The target was a bacterial putative pterin-4-alpha-carbinolamine dehydratase.

Target sequence: MPRLDEQRIAELLAGLEGWQRQGDAIVKEFRCGDFSGSVRFVARVAEVADQLNHHPDVEISWDRVRLSLTTHSQGGLTERDFELARRIDELAAE

Starting nanobody, numbered sequentially along the chain: EVQLVESGGGLVQAGGSLRLFCAASGFTFDIDFSSWLRQAPGKRREWVALILPNGDTDYADSVKDRFTISRDNAKNTVSLQMNSLKPEDTAIYFCARFALLPEGPIFKVRPYWGQGTQVTVSS

Structure prediction before any mutation:
């Protein structure tokens, strides 16, 4: 999957809510109620990531989960990062 | 280097049982959550069972009441007891373990994956 140019990144990012560009990644923080909620959310994200064979960088701070998406093998953002972001947002809305 | 090794797979007739094990080497998990996944020929990898750090468990509907995930912290293993096996349970079963690594006020999550073990259920 090739690395996206800046115009394409801007278009895809505009179609998302709450994701922000940080360098070569897009990031979003999710509120999960408590620590157990955070772990359950990460477990669900991991299931989706496995299905897509594309995994986020994950940090947990008590009731908050911060997800950072990038394609490490390409050194930047690809279509796969945005596909994963959309799937994660669907999980969070359930 | 950290390695997860699955074992306990094999050939079993329908209605039988198997117990899978996932052993970690080169690393001790202090706080983690773990899952089993499976992949049948020609199908997508699907989630099977989850055990949370507090010991709570969750299961896919297709295996609920037949499969039991458990953890033995002393042996650094996660296991999956599979009872009343059906031909549709035939798959490669994968162990996944997720270490929660403290870094100041946060935990970074580090995933570890096994190579998989084959389970074949004959009719």
């Amino acid at each position: 999957m090739p690395r996206l140019d800046e115009q394409r990144i801007a278009e895809l990012l505009a179609g998302l809510e709450g994701w922000q560009r940080q360098g070569d990644a897009i990031v979003k923080e999710f509120r999960c109620g408590d620590f157990s909620g955070s772990v359950r959310f990460v477990a669900r994200v991991a299931e989706v990531a496995d299905q897509l064979n594309h995994h986020p960088d994950v940090e947990i701070s008590w009731d908050r989960v911060r997800l950072s998406l990038t394609t490490h093998s390409q050194g930047g953002l690809t279509e796969r990062d945005f596909e994963l972001a959309r799937r994660i947002d669907e999980l969070a809305a359930e | 280097e950290v390695q997860l090794v699955e074992s306990g797979g094999g050939l079993v007739q329908a209605g039988g049982s198997l117990r899978l094990f996932c052993a970690a080497s080169g690393f001790t998990f202090d706080i983690d959550f773990s899952s089993w996944l499976r992949q049948a020929p020609g199908k997508r990898r699907e989630w099977v069972a989850l055990i949370l750090p507090n010991g709570d468990t969750d299961y896919a509907d297709s295996v609920k009441d037949r499969f039991t995930i458990s953890r033995d912290n002393a042996k650094n293993t996660v296991s999956l007891q599979m009872n009343s096996l059906k031909p549709e349970d035939t798959a490669i079963y994968f162990c996944a373990r997720f270490a929660l690594l403290p870094e100041g006020p946060i935990f970074k999550v580090r995933p570890y994956w096994g190579q998989g073990t084959q389970v074949t259920v004959s009719s």

All structures and outcomes were predicted by computation, and none was measured in an experiment.

## Variant 1: P53L/P105R

Two binder prolines were replaced: P53 in CDR2 had no steady contact with the target, and P105 in CDR3 only grazed target S61. The variant ranked worse than the starting design. Neither new side chain added a contact, and binder K108 no longer rested against target E59. Altered loop geometry may have been responsible, but the two replacements could not be separated.

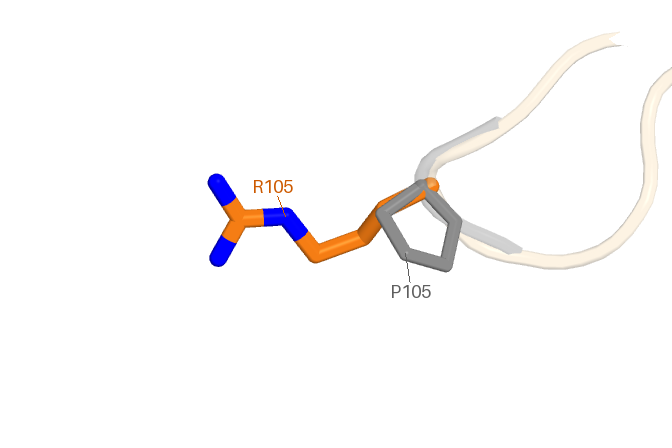
P105R, with the old side chain in gray and the new one in orange; target residues, blue in other close-ups, are too distant to be drawn. The close-ups each come from a single predicted structure, whose polar contacts are dashed; the description keeps to bonds found in a majority of the models.

## Variant 2: L52K/V109M

Binder L52 in CDR2 lay against target V39. V109 in CDR3 contacted target V42, V58 and I60 and shared a backbone hydrogen bond with V58. Replacing both caused a large predicted loss. The binder could not be placed reliably, possibly because a charge and a longer side chain fitted these nonpolar surfaces poorly.

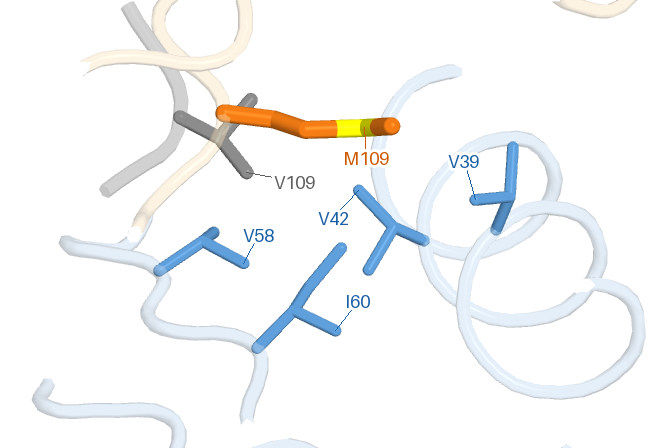
V109M, superimposed on the earlier design's pose, with target V39, V42, V58 and I60.

## Variant 3: F33M

The ring of binder F33 in CDR1 sat against V39 and V42 on a target helix. With methionine there, computed binding went down sharply, and no dependable binding mode emerged. Since methionine is also nonpolar, the site probably required the shape or rigidity of the ring as well.

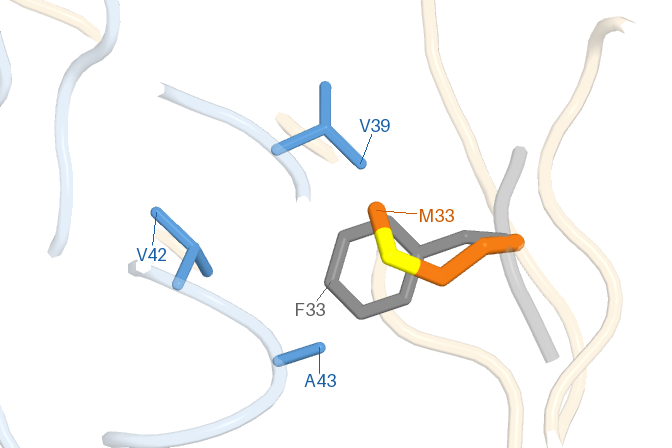
F33M, overlaid on the earlier design's pose, with target V39, V42 and A43.

## Variant 4: V109I

This replacement added one carbon to binder V109, which nestled among target V42, V58 and I60. The variant was far inferior by the score. Isoleucine touched the same residues, but the backbone hydrogen bond to target V58 was gone. The extra bulk likely held CDR3 away from the target strand.

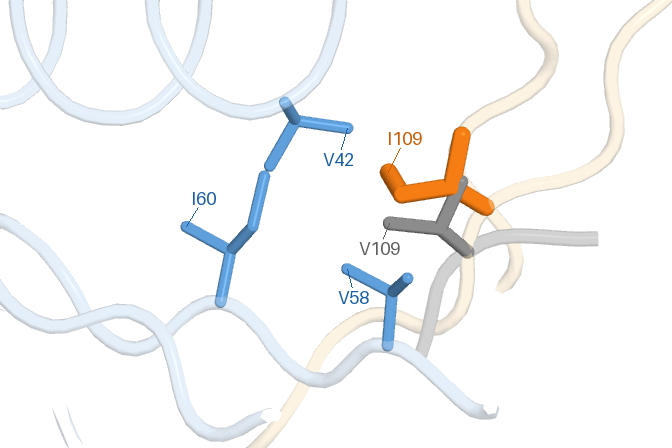
V109I beside target V42, V58 and I60.

## Variant 5: D58E/P105G

Binder D58 in CDR2 scarcely reached target R40, and P105 made only marginal contact with target S61. The modelled interface improved, and this variant became the best design so far. E58 lay against target R40 and formed a salt bridge with it, while G105 remained peripheral. The longer reach of glutamate was a plausible cause, although a contribution from the flexible glycine could not be excluded.

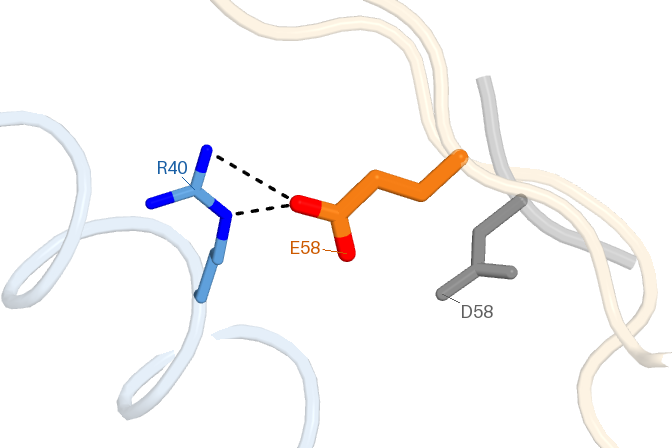
D58E beside target R40.

## Variant 6: F98I

In the D58E/P105G design, F98 in CDR3 covered target A46. The isoleucine variant ranked far worse. I98 hardly reached A46, and although binder L100 gained contact with target I60, binder R45 lost its salt bridge to target D50 and binder L50 its contact with target R40. The shorter, branched side chain may have left a gap that shifted the binder.

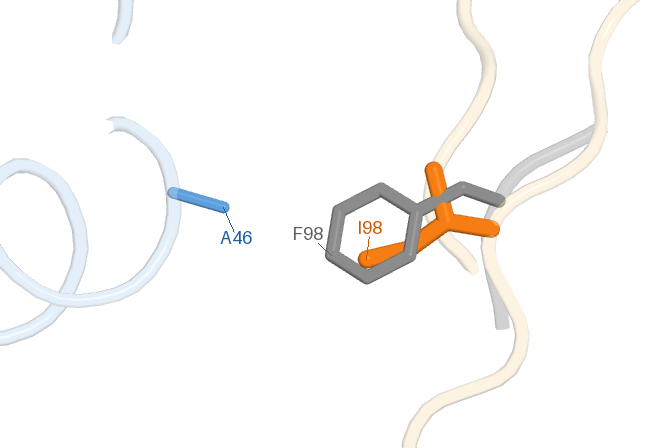
F98I beside target A46.

## Variant 7: F33Y/F107V

In the best design so far, F33 contacted target V39, V42 and A43. Binder F107 in CDR3 touched target F35 and was hydrogen bonded to target I60, backbone to backbone. The double replacement made the modelled interface deteriorate severely, leaving no reliable pose. A hydroxyl facing a nonpolar patch, the loss of the ring at 107, or both could have accounted for this.

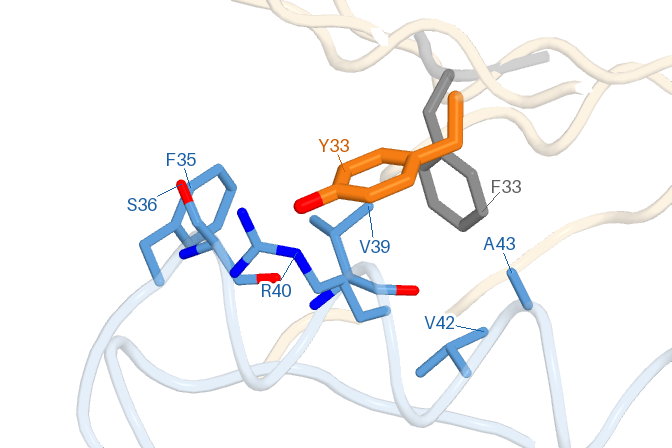
F33Y, superimposed on the earlier design's pose, with target F35, S36, V39, R40, V42 and A43.

## Variant 8: L50D/P53V

In CDR2 of the best design so far, L50 leaned on target R40 and P53 on target V39. Computed binding went down steeply when both were replaced, and the binder's position became uncertain. Aspartate can pair with arginine, but any such benefit may have been outweighed by burying a charge, losing nonpolar contact or removing the proline.

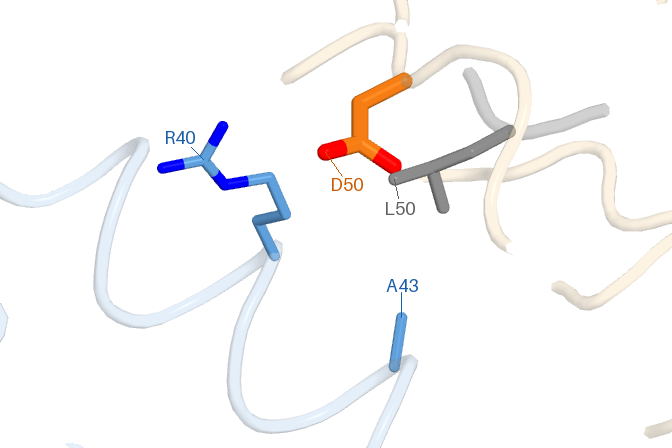
L50D beside target R40 and A43.

## Variant 9: N54D/F107Y

Binder N54 in CDR2 had no consistent partner, whereas F107 met target F35 with its ring and target I60 with its backbone. The variant ranked about level with the best design so far and was not retained. D54 found no partner either. Y107 kept the backbone hydrogen bond but not the contact with F35, and binder W47 lost a backbone hydrogen bond to target E47. These lost contacts did not explain the unchanged rank.

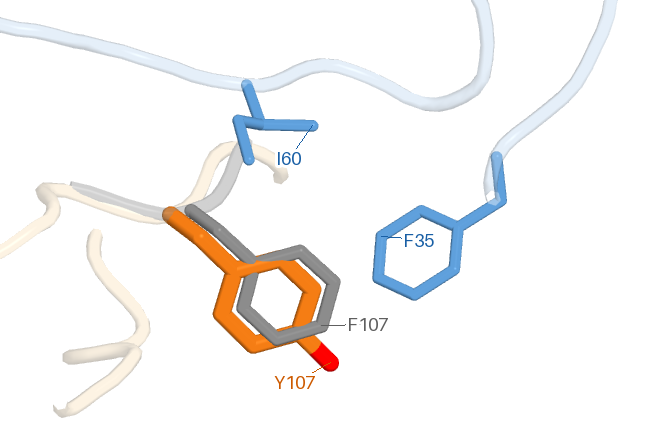
F107Y beside target F35 and I60.

## Variant 10: F33Y/L52V

Both binder residues faced the target helix, F33 at V39, V42 and A43, and L52 at S36 and V39. The result was a large predicted loss, with no trustworthy model of the complex. As in variant 7, the tyrosine hydroxyl was a possible cause, but F33Y was again not isolated, and shortening L52 could also have loosened the fit.

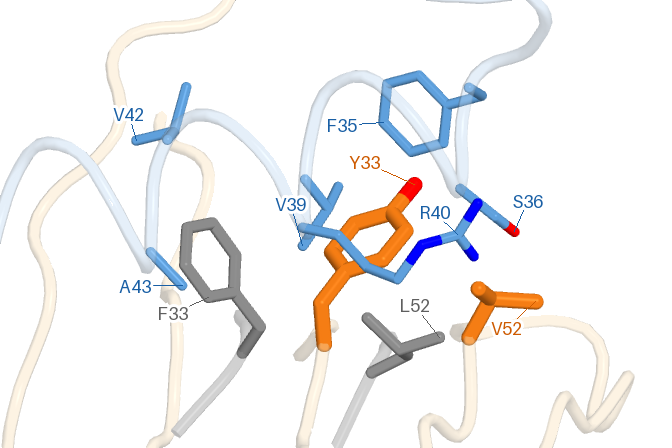
F33Y/L52V with target F35, S36, V39, R40, V42 and A43.

## Variant 11: L100K

Binder L100 in CDR3 only brushed target F35 and I60. Lysine proved far inferior by the score, and the binder had no well-defined placement. A charge next to these nonpolar residues was probably costly, suggesting that even a position in light contact can demand a particular chemistry.

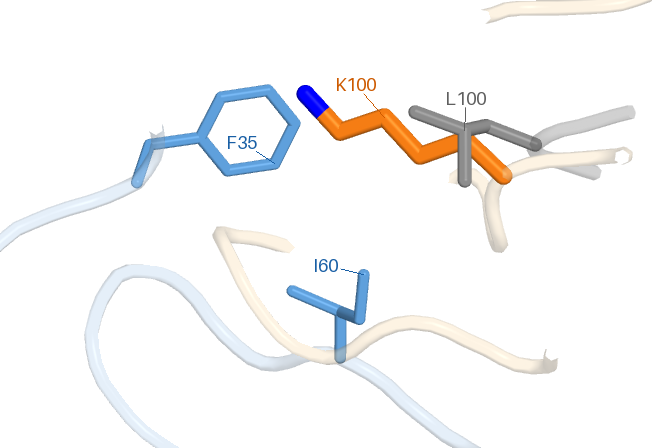
L100K, overlaid on the earlier design's pose, with target F35 and I60.

## Variant 12: P53F

Binder P53, which rested on target V39, was replaced alone. The variant ranked worse than the best design so far. F53 contacted target F35 instead of V39, and binder L52 also gained contact with F35. These contacts apparently did not make up for the proline's compact fit or its restraint of the loop.

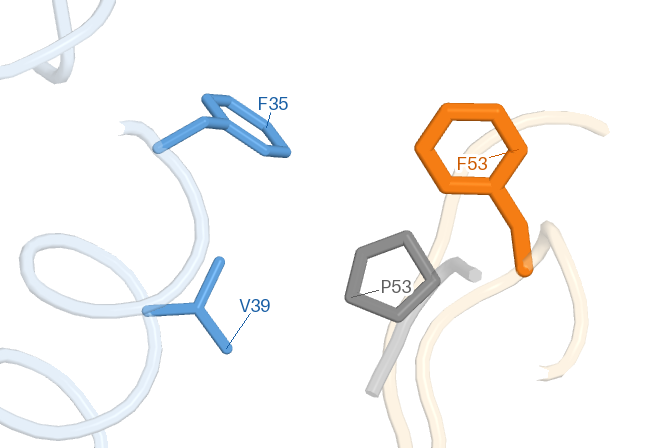
P53F beside target F35 and V39.

## Variant 13: F33L/E58N

These replacements removed the binder ring that contacted target V39, V42 and A43, together with the glutamate paired with target R40. The modelled interface deteriorated greatly, and no contacts could be assigned with confidence. The result was consistent with a need for phenylalanine at 33, although losing the charge at 58 may have contributed.

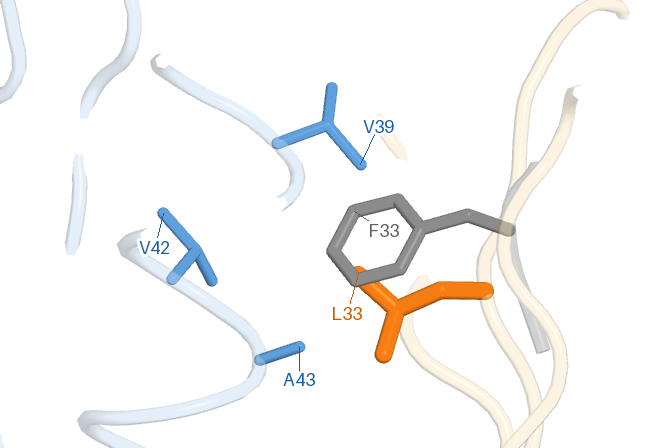
F33L beside target V39, V42 and A43.

## Variant 14: F98R

Binder F98, lying over target A46, was replaced with arginine. Computed binding went up, and F98R joined D58E/P105G in the best design so far. R98 kept the contact with A46 and formed a salt bridge with target D50, which binder R45 gave up. Binder L37 now touched target D50, binder D56 paired with target R40, and binder F33 exchanged target V39 for A46. Binder R44 also no longer lay near the like-charged target R87. Unlike isoleucine, arginine was presumably long enough to cover A46 while bringing a complementary charge to D50.

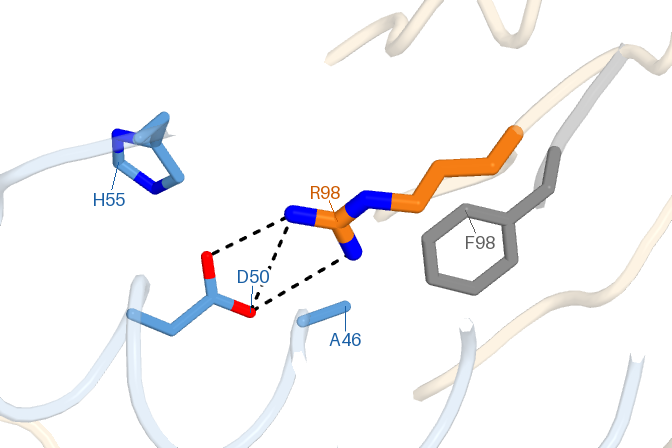
F98R beside target A46, D50 and H55.

## Variant 15: L50F/N54S

With R98 in place, binder L50 contacted target A43, and N54 just reached target R40. Replacing both left computed binding essentially unchanged, so neither replacement was kept. F50 spread across target A43, R44 and E47, while S54 had no steady contact and binder E58 came close to target E47. Repulsion between these acids may have offset the broader packing.

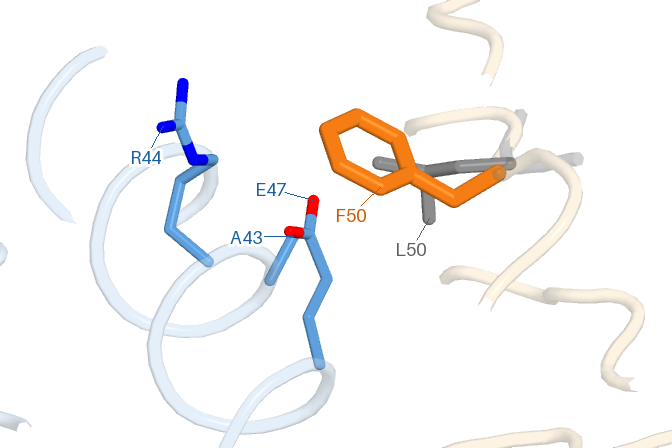
L50F beside target A43, R44 and E47.

## Variant 16: L50W/N54W

The same binder residues, L50 against target A43 and N54 at the edge of target R40, were both replaced with tryptophan. This gave a predicted gain over the best design so far, and both replacements were retained. W50 contacted target A43 and E47 and formed a hydrogen bond with E47, while W54 covered target S36 and V39. The indole NH, which phenylalanine lacks, and the wider coverage of the helix were plausible reasons, but neither replacement was tested alone.

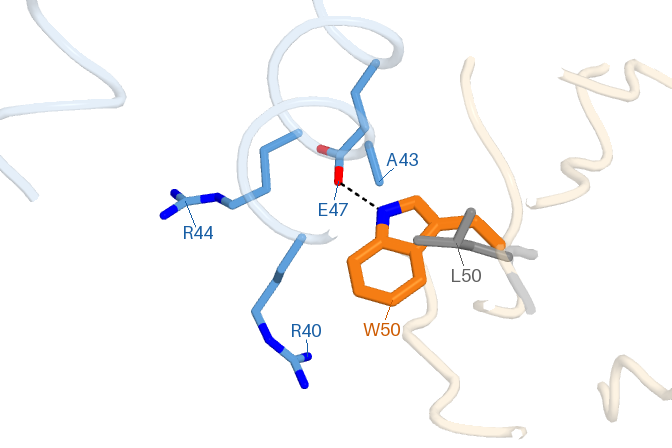
L50W beside target R40, A43, R44 and E47.

## The final design and the target's preferences

Variant 16 was the best design overall. It carried L50W/N54W/D58E/F98R/P105G and ranked far better than the starting design, and its interface was predicted with confidence.

Final sequence: EVQLVESGGGLVQAGGSLRLFCAASGFTFDIDFSSWLRQAPGKRREWVAWILPWGDTEYADSVKDRFTISRDNAKNTVSLQMNSLKPEDTAIYFCARRALLPEGGIFKVRPYWGQGTQVTVSS

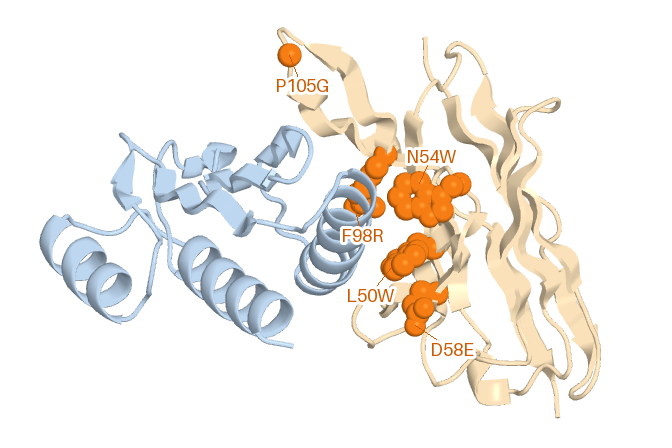
The final complex, with the target in pale blue, the binder in pale orange and the side chains that differ from the start as orange spheres.

The predictions favored a binder that covered the target helix with nonpolar side chains and paired with the neighboring strand through its backbone. On the helix, the preferred binder residues were phenylalanine at 33, leucine at 52, proline at 53 and, as a pair, tryptophans at 50 and 54. Along the strand, binder F107 and V109 made backbone hydrogen bonds to target I60 and V58, respectively, with nonpolar L100 against target F35 and I60. Position 109 favored the small valine, whereas 107 appeared to tolerate tyrosine.

The target's charged residues were best met by complementary partners with enough reach: binder R98 for target D50, binder W50 for target E47, and a CDR2 acid for target R40. That acid was E58 in variant 5 and D56 in the final model.

The predictions argued against methionine at binder position 33, isoleucine at 98 or 109, lysine at 100 and phenylalanine at 53. Tyrosine or leucine at 33 and charged residues at 50 or 52 also accompanied large predicted losses, although only in combination with other replacements.